# Minibinder design against a lipocalin-like domain-containing protein from Bacteroidota

Target sequence: MKTPSLLKILFIGLLIAGCTKSDGPTVIPWESYLGTYTGTAVHAFYHFDADYNPVVDFEDWTYTMTVETGAQDSMLCFLITYNDTLLETYSDVLIDETGLGQQYWGAGSSASGISVQLHEDTIDFYHYVLMGMGSSTSETFQAVK

Starting binder: SNLTAAEIPGILSELDLLGMQYIKEVKKDPNVSEEIKELGREVITNTEKVIAYLEAIGDPNQDPLLEAAQDLLKNVRKAAAKAQ

In silico complex, binder last:
């Protein structure tokens, strides 16, 4: 029996994922994305348990996201409340011509940031905190107009 | 393309977890099983792919993800050099 079988399961996602589509809108209808969205996000926590086994814990979080214009053209601001209490604000996210926006921050072996993909009728939102040493968290959701 | 920018943080999170487990196993006993050797090779290969993708995006000096991936690769390679 393979002691690290859980590790192989986690690793499968990278090896199986072929090229994925990044279908942004042909013309970005900026005003159509503004407003307030609500729904369920998946919160993931990657860590080691007490016996040093790799674990991923998934939890459903609620979100409320307000999308506003940013300080300049092609920028949006995302104001998010998770579970009615946890506030996260991402200001002046620059959106490229494919509808992708990203912000990164961190130092050394740690990093955090967001990735936002605008689609015709949805916004895919991803936030992560890579703490390093095998520990990280993320929140993922698809907001529907 | 094989990867999108949106997938990179999640992939790197998985690689970080697997890489740290690999390092721990090698530290525990350098005579690691073939499964652990394969894990180390796969972490190295896929972390190299992540680094190559992030470098191709064109913001290599200001990208915390790139720095984190490079640190992971360095540490896993160090452990791989000790594995038997």
């Amino acid at each position: 029996m393979k002691t690290p079988s859980l590790l192989k399961i986690l690793f499968i996602g990278l090896l199986i994922a072929g090229c994925t589509k990044s279908d942004g809108p042909t013309v970005i209808p900026w005003e159509s994305y503004l407003g307030t969205y609500t729904g369920t996000a998946v919160h993931a926590f990657y860590h080691f348990d007490a016996d040093y086994n790799p674990v991923v814990d998934f939890e459903d979080w609620t979100y409320t996201m307000t999308v506003e214009t940013g300080a300049q053209d092609s920028m949006l601001c995302f104001l998010i409340t998770y579970n009615d209490t946890l506030l996260e604000t991402y200001s002046d996210v620059l959106i490229d011509e494919t509808g992708l926006g990203q912000q990164y921050w961190g130092a050394g072996s740690s990093a955090s940031g967001i990735s936002v993909q605008l689609h015709e009728d949805t916004i895919d939102f991803y936030h992560y905190v890579l703490m390093g040493m095998g520990s990280s968290t993320s929140e993922t959701f698809q907001a529907v107009k | 393309s094989n990867l999108t920018a949106a997938e990179i943080p999640g992939i790197l999170s998985e690689l970080d977890l697997l890489g740290m487990q690999y390092i721990k196993e090698v530290k525990k006993d350098p005579n690691v099983s073939e499964e652990i050797k394969e894990l180390g090779r796969e972490v190295i290969t896929n972390t190299e792919k992540v680094i190559a993708y992030l470098e191709a995006i064109g913001d290599p000096n200001q990208d915390p993800l790139l720095e984190a991936a490079q640190d992971l690769l360095k540490n896993v390679r160090k452990a791989a050099a000790k594995a038997q």

All structures and binding effects described here are predicted by computation, and none has been measured in a laboratory.

## The end of helix 1 and the face of helix 3

The first variant is K24P, in the binder's helix 1, where Lys24 rests against the target's Tyr52. It is predicted to destabilize the complex, and the starting design remains the current lead. No reliable binding mode emerges. Proline cannot donate a backbone hydrogen bond, so it probably distorts the helix while also removing the long side chain that reaches the tyrosine.

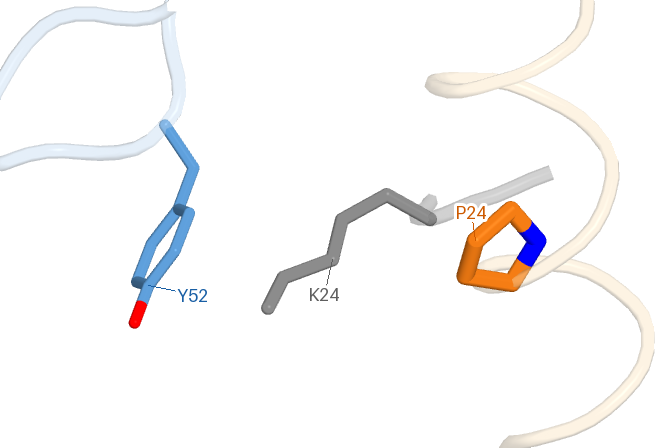
K24P beside the target's Tyr52, with the old side chain in gray, the new one in orange and target residues in blue. The close-ups each come from a single predicted structure, whose polar contacts are dashed; the text counts only contacts that most of the models share.

N2M+A68T changes the binder's Asn2, a loop residue that grazes the target's Cys19, and Ala68, which lies against the target's Ser109 from helix 3. The pair ranks lower and is dropped. Its placement on the target is uncertain. Threonine's branched side chain suits a helix poorly, but the methionine could also be responsible.

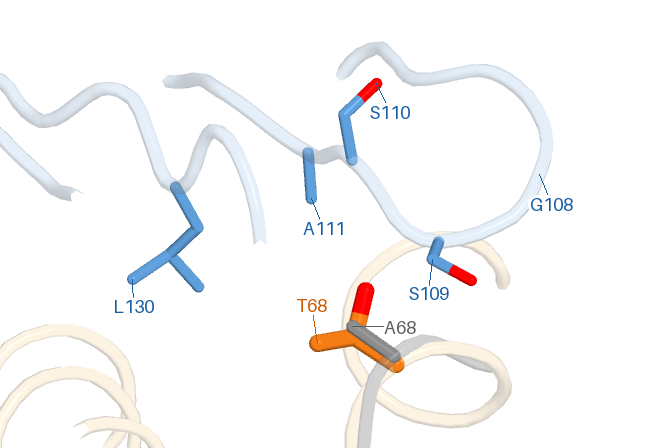
A68T with the target's Gly108, Ser109, Ala111 and Leu130.

A68L alters that same contact with the target's Ser109 on its own. The substitution is predicted to be neutral, so the lead keeps alanine. The binder shifts: Leu68 meets the target's Leu130 and Asn61 picks up its Tyr104. Meanwhile the binder's Asp16 loses its packing with Leu130 and Gly132, and its Leu17 leaves Tyr46. The gains and losses seem to cancel.

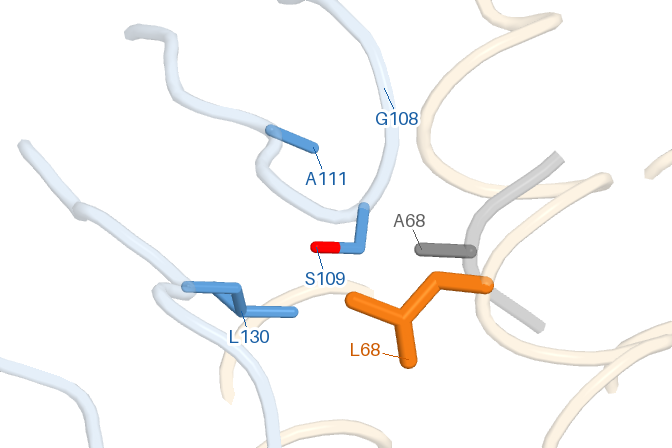
A68L among the target's Gly108, Ser109, Ala111 and Leu130.

## The amino-terminal residues and helix 3

In N2K+E7L+E42D, the binder's Asn2 and Glu7 only brush the target, at Cys19 and Thr20 respectively, and Glu42 in helix 2 has no lasting contact. The combination is expected to hurt and is set aside. It yields no dependable model of the complex, and such marginal contacts do not explain why.

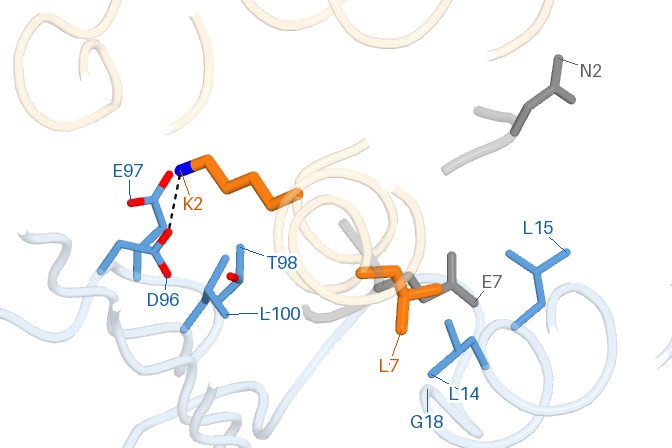
E7L and N2K, shown with target residues including Leu14, Leu15, Asp96 and Glu97.

Next comes T4Q+A68R, replacing the binder's Thr4, in light contact with the target's Thr20, and again the alanine facing its Ser109. This variant ranks below the lead and cannot be docked with confidence. Since leucine is tolerated at 68, size alone is an unlikely cause. A charge near the target's Leu130 might be costly, though T4Q is not tested separately.

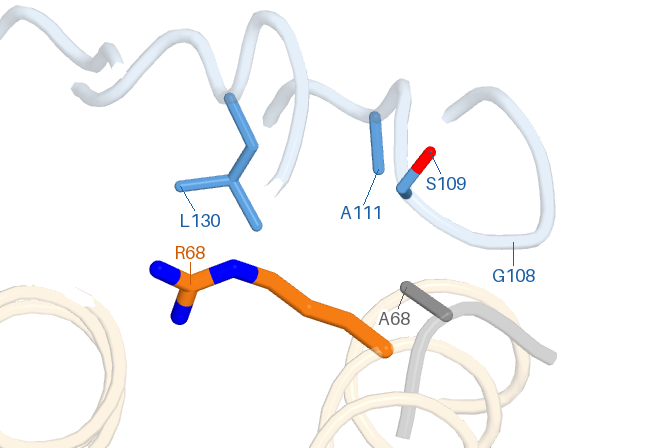
A68R with the target's Ser109, Ala111 and Leu130.

The binder's Pro64, early in helix 3, lies on the target's Tyr104, Trp105 and Gly106. P64N is predicted to be deleterious, and proline stays. The binding mode becomes uncertain. A compact, rigid ring probably fits this stretch of strand, and holds the start of the helix, better than a flexible polar amide.

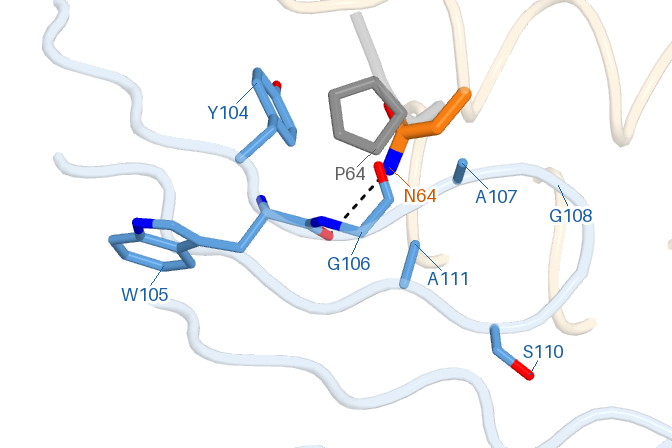
P64N against the target's Tyr104, Trp105 and Gly106.

## Contacts with the target's amino-terminal helix

E14R+N46E+P64F touches every binder helix. Glu14 contacts the target's Leu10 and Tyr46, Asn46 contacts its Phe11, and Pro64 sits on Tyr104 through Gly106. The prediction is that the set destabilizes the complex, so none of it is kept. With no trustworthy arrangement to inspect, losing Pro64 is a reasonable suspect, but reversing the charge at 14 or adding one beside Phe11 may also matter.

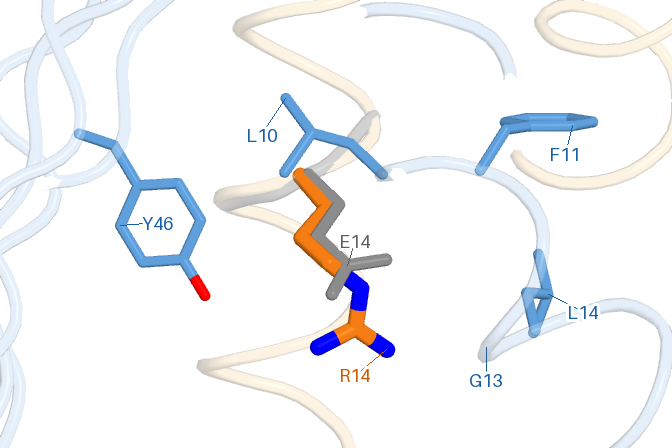
E14R laid onto the earlier design's pose, near the target's Leu10, Phe11 and Tyr46.

In L18R+Q62L, the binder's Leu18 starts out against the target's Leu7 and Phe11, while Gln62 in helix 3 has no regular partner. The variant is predicted to stabilize the complex and becomes the current lead. Arg18 merely skims the target's Pro54, whereas Leu62 settles against its Tyr104, a natural match of aliphatic side chain and aromatic ring.

The binder also shifts. Its Pro9 and Ser13 gain backbone hydrogen bonds to the target's Tyr128, and Pro9 reaches Tyr104, although Leu17 loses Tyr46. This variant alone cannot apportion the credit.

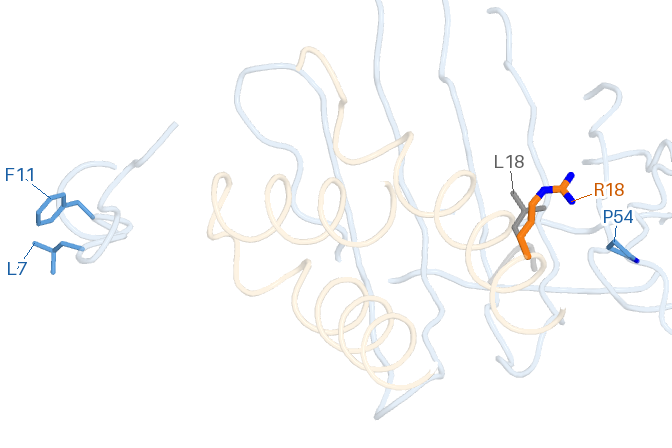
L18R with the target's Leu7, Phe11 and Pro54.

R18L reverses one of those substitutions, removing the arginine at the edge of the target's Pro54. It ranks higher still and is carried forward. After another shift, the binder's Leu18 meets the target's Leu6 and its Glu14 meets Ile9. Leucine probably suits this greasy segment better than a charge does. The lead now differs from the start only by Q62L, which identifies that substitution as a predicted benefit in its own right.

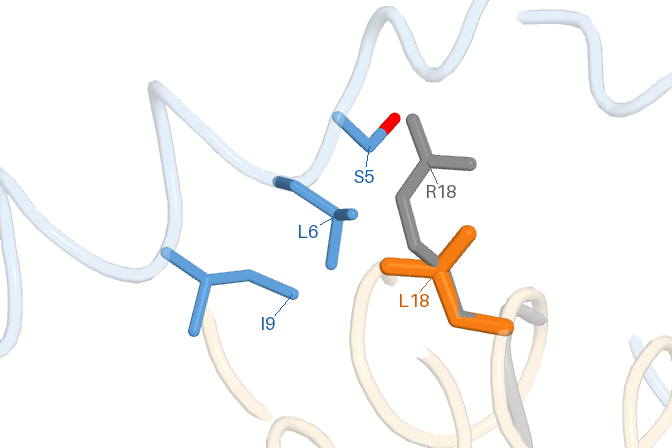
R18L near the target's Ser5, Leu6 and Ile9, with the old binder laid onto the new pose.

## The middle and ends of helix 1

D16H replaces a binder aspartate that nestles against the target's Leu130 and Gly132 and hydrogen-bonds to the backbone of Gly134 and Ser135. It is predicted to be very harmful and is discarded. No convincing complex forms in the model. A small carboxylate is well suited to accepting hydrogen bonds from the backbone amides of a turn, and the bulkier, mostly neutral histidine probably cannot reproduce that geometry.

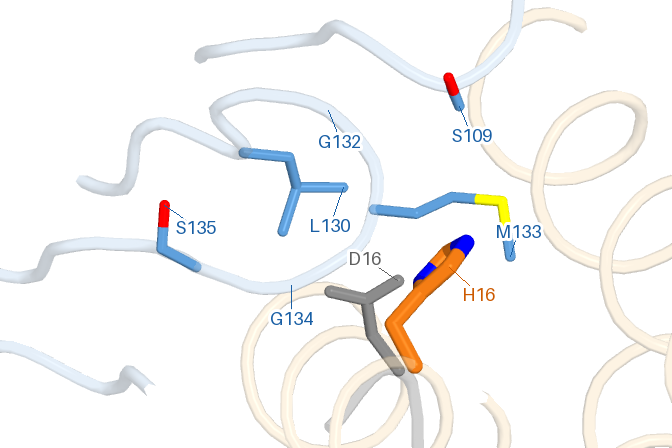
D16H beside the target's Leu130, Gly132, Gly134 and Ser135.

L17I+M20G changes neighbors on one face of the helix. The binder's Leu17 touches the target's His47, Phe48, Pro54 and Gly134. Its Met20 touches Phe48, Met133 and Gly134, with a backbone hydrogen bond to Tyr52. The pair ranks far lower, without a settled binding mode, and the lead is unchanged. Glycine removes a hydrophobic side chain and loosens the helix, while isoleucine moves bulk toward the backbone. Either could spoil the fit around Phe48.

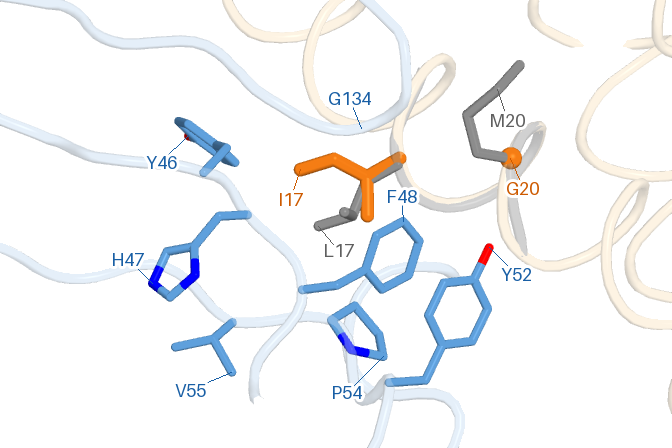
L17I and M20G laid onto the earlier design's pose, with the target's His47, Phe48, Tyr52, Pro54 and Gly134.

A6P+K24R+N61S works around the rim. The binder's Ala6, just before helix 1, grazes the target's Tyr126, Lys24 leans on its Tyr52, and Asn61 lightly touches its Gln102 and Tyr104. Together the substitutions are expected to help, and all enter the lead. Pro6 now sits firmly against Tyr126, Arg24 keeps Tyr52, and Ser61 remains peripheral, while the binder's Leu18 loses the target's Leu6. Proline against an aromatic ring is a plausible source of the gain, but no variant isolates it.

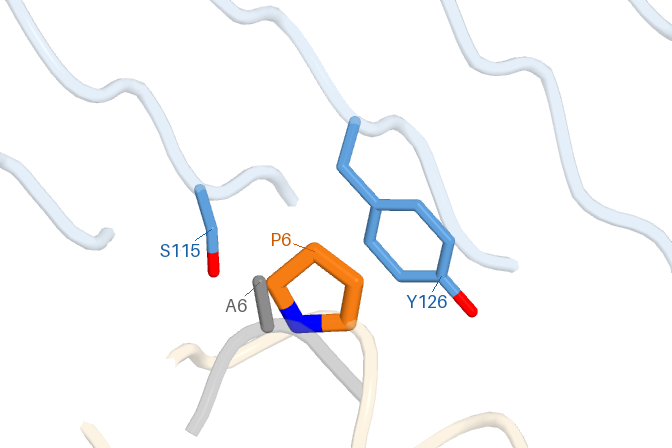
A6P with the target's Ser115 and Tyr126.

The binder's Pro9 lies against the target's Tyr126 and Tyr128 and makes a backbone hydrogen bond to the latter. P9F is predicted to destabilize the complex severely, so proline is retained. Phenylalanine keeps both tyrosines and extends to the target's Val129, Leu130, Ser136 and Thr137, and the binder's Pro64 regains Gly106. However, the hydrogen bonds from binder positions 9 and 13 to Tyr128 disappear, as does the contact between Leu62 and the target's Gln102. The added surface apparently cannot pay for that lost fit.

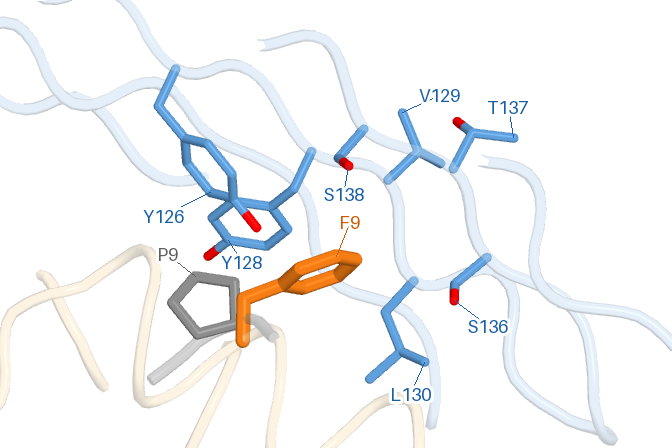
P9F among the target's Tyr126, Tyr128, Val129, Leu130, Ser136 and Thr137.

L3T+P9V puts a smaller residue at that same tyrosine-facing site and changes the binder's Leu3, which brushes the target's Ile16. It falls far below the lead in rank and is not kept. Thr3 skims the target's Thr20, Val9 still touches both tyrosines, and the binder's Gln21 gains the target's Met1. Yet the same hydrogen bonds to Tyr128 and the same Gln102 contact vanish. L3T may contribute, but the shared losses suggest that proline's particular shape, more than its size, seats this end of the helix.

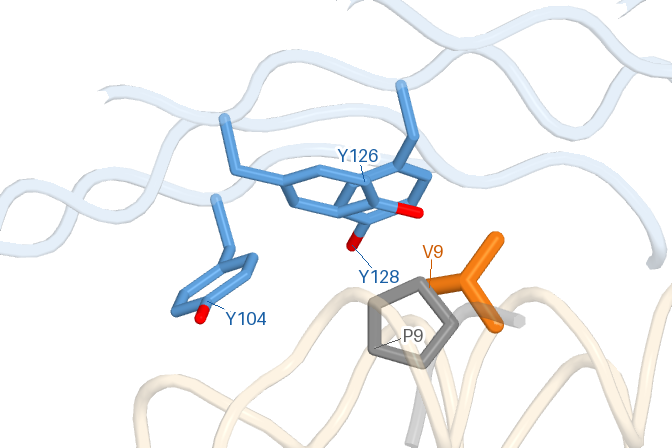
P9V with the target's Tyr104, Tyr126 and Tyr128.

In L18K+Q21I, the binder's Leu18 now lies against the target's Leu7 and Leu10, and its Gln21 against Phe48 and Pro54. The pair is predicted to be strongly deleterious and is left behind. The model cannot place it reliably. A cost for lysine among leucines would agree with the earlier preference for leucine over arginine, though branched isoleucine may also fail to match glutamine's reach.

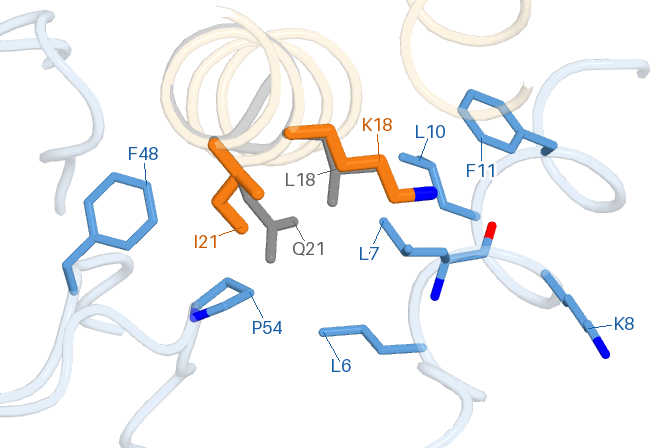
Q21I and L18K laid onto the earlier design's pose, near the target's Leu7, Leu10, Phe48 and Pro54.

## Around the target's Tyr104 and Tyr126

L3S+P64M combines the binder's loosely engaged Leu3, near the target's Ile16, with Pro64, which rests on its Tyr104 and Trp105. This is expected to hurt badly, and the lead stands. The position of the binder is left unresolved. Methionine is hydrophobic but lacks proline's rigidity, which may be the problem, although the change at Leu3 cannot be excluded.

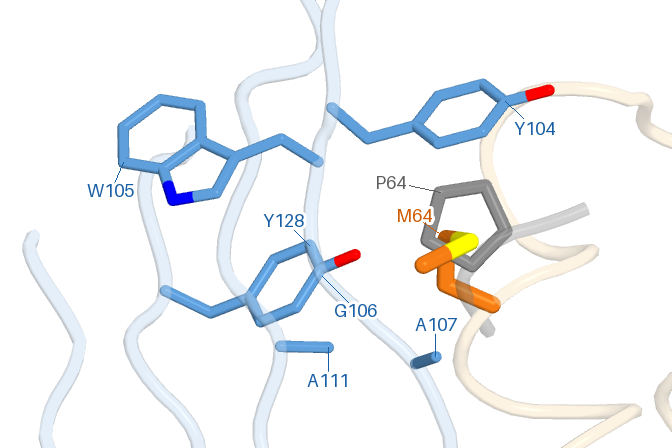
P64M beside the target's Tyr104, Trp105 and Gly106.

P6R+L65E replaces the binder's Pro6, on the target's Tyr126, and Leu65, which contacts its Tyr104 and Tyr128. The variant ranks much lower and is abandoned, with no credible docking to examine. Glutamate would bring a charge into an aromatic patch where it is hard to solvate, and arginine gives up the ring against Tyr126. Both are plausible costs.

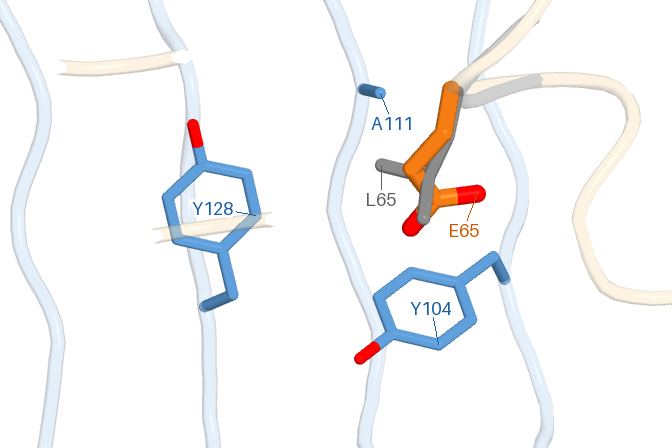
L65E laid onto the earlier design's pose, with the target's Tyr104, Ala111 and Tyr128.

E42F+P64L changes the binder's Glu42, now just touching the target's Phe11, and the proline on its Tyr104 and Trp105. A large destabilization is predicted, so neither is adopted. The modelled binding mode is again uncertain. Every replacement of Pro64, polar or hydrophobic, appears in a lower-ranking variant, which points to a need for the ring itself, though only P64N tests the position alone.

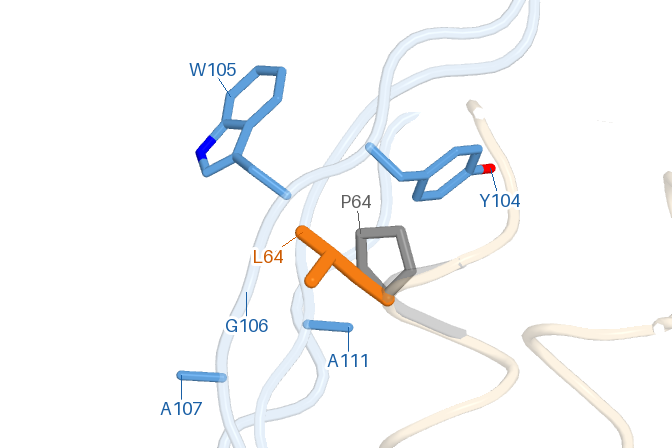
P64L against the target's Tyr104, Trp105 and Gly106.

G10E+I57G alters the binder's Gly10 in helix 1, which grazes the target's Tyr126, and Ile57 at the end of helix 2, which has no consistent target contact. The pair is predicted to be beneficial and becomes the current lead. Glu10 still only brushes Tyr126, Gly57 stays clear of the target, and the binder's Glu14 gains the target's Phe11. These contacts explain little. Glutamate may steady helix 1 and glycine may ease the turn out of helix 2, but their effects are not separated.

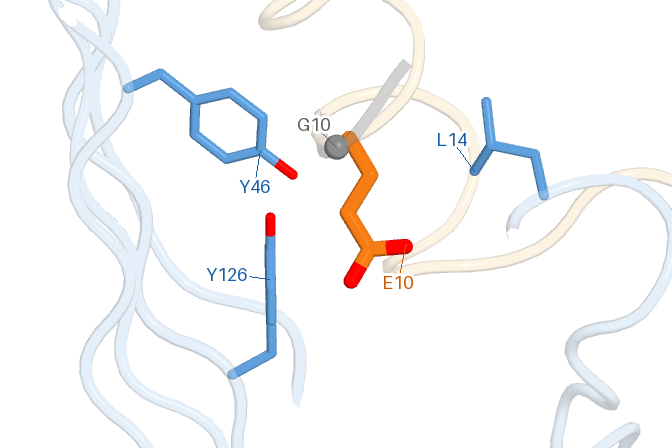
G10E with the target's Leu14, Tyr46 and Tyr126.

## The complex as a whole

That last lead is the best design overall. It carries A6P+G10E+K24R+I57G+N61S+Q62L, ranks far higher than the starting binder, and has a confidently predicted interface.

Final binder: SNLTAPEIPEILSELDLLGMQYIREVKKDPNVSEEIKELGREVITNTEKVIAYLEAGGDPSLDPLLEAAQDLLKNVRKAAAKAQ

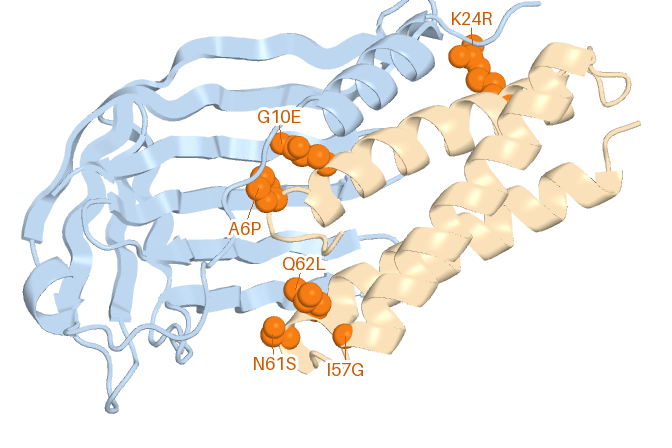
The whole final complex, with the target in pale blue, the binder in pale orange and side chains that differ from the start as orange spheres.

The predictions favor a binder that covers the target's aromatic side chains with compact nonpolar ones. On helix 1 and just before it, that means Pro6 and Pro9 at the target's Tyr126 and Tyr128, Leu12 at its Leu130, and Leu17 and Met20 around its Phe48. Gln21 and Arg24 extend this face to the target's Pro54 and Tyr52. On helix 3, the binder's Leu62, Pro64 and Leu65 gather around the target's Tyr104. Leucine is also preferred at binder position 18, although its target partners vary between models.

Hydrogen bonds appear to fix the alignment. The binder's small, polar Ser13 bonds to the target's Tyr128 and Ser136, and its Asp16 to the backbone of Gly134 and Ser135. Its Glu67 and Asp71 bond to the backbone of Gly108 and Ser109, though of these polar residues only Asp16 is tested by substitution.

The predictions argue against replacing the binder's Pro9, Pro64 or Asp16, putting proline at 24, or placing a charge at 18. More tentatively, they disfavor a charge at 65 and stripping the side chain from 20. Larger side chains that touch more of the target bring no predicted gain here when they displace the contacts already holding the binder in place.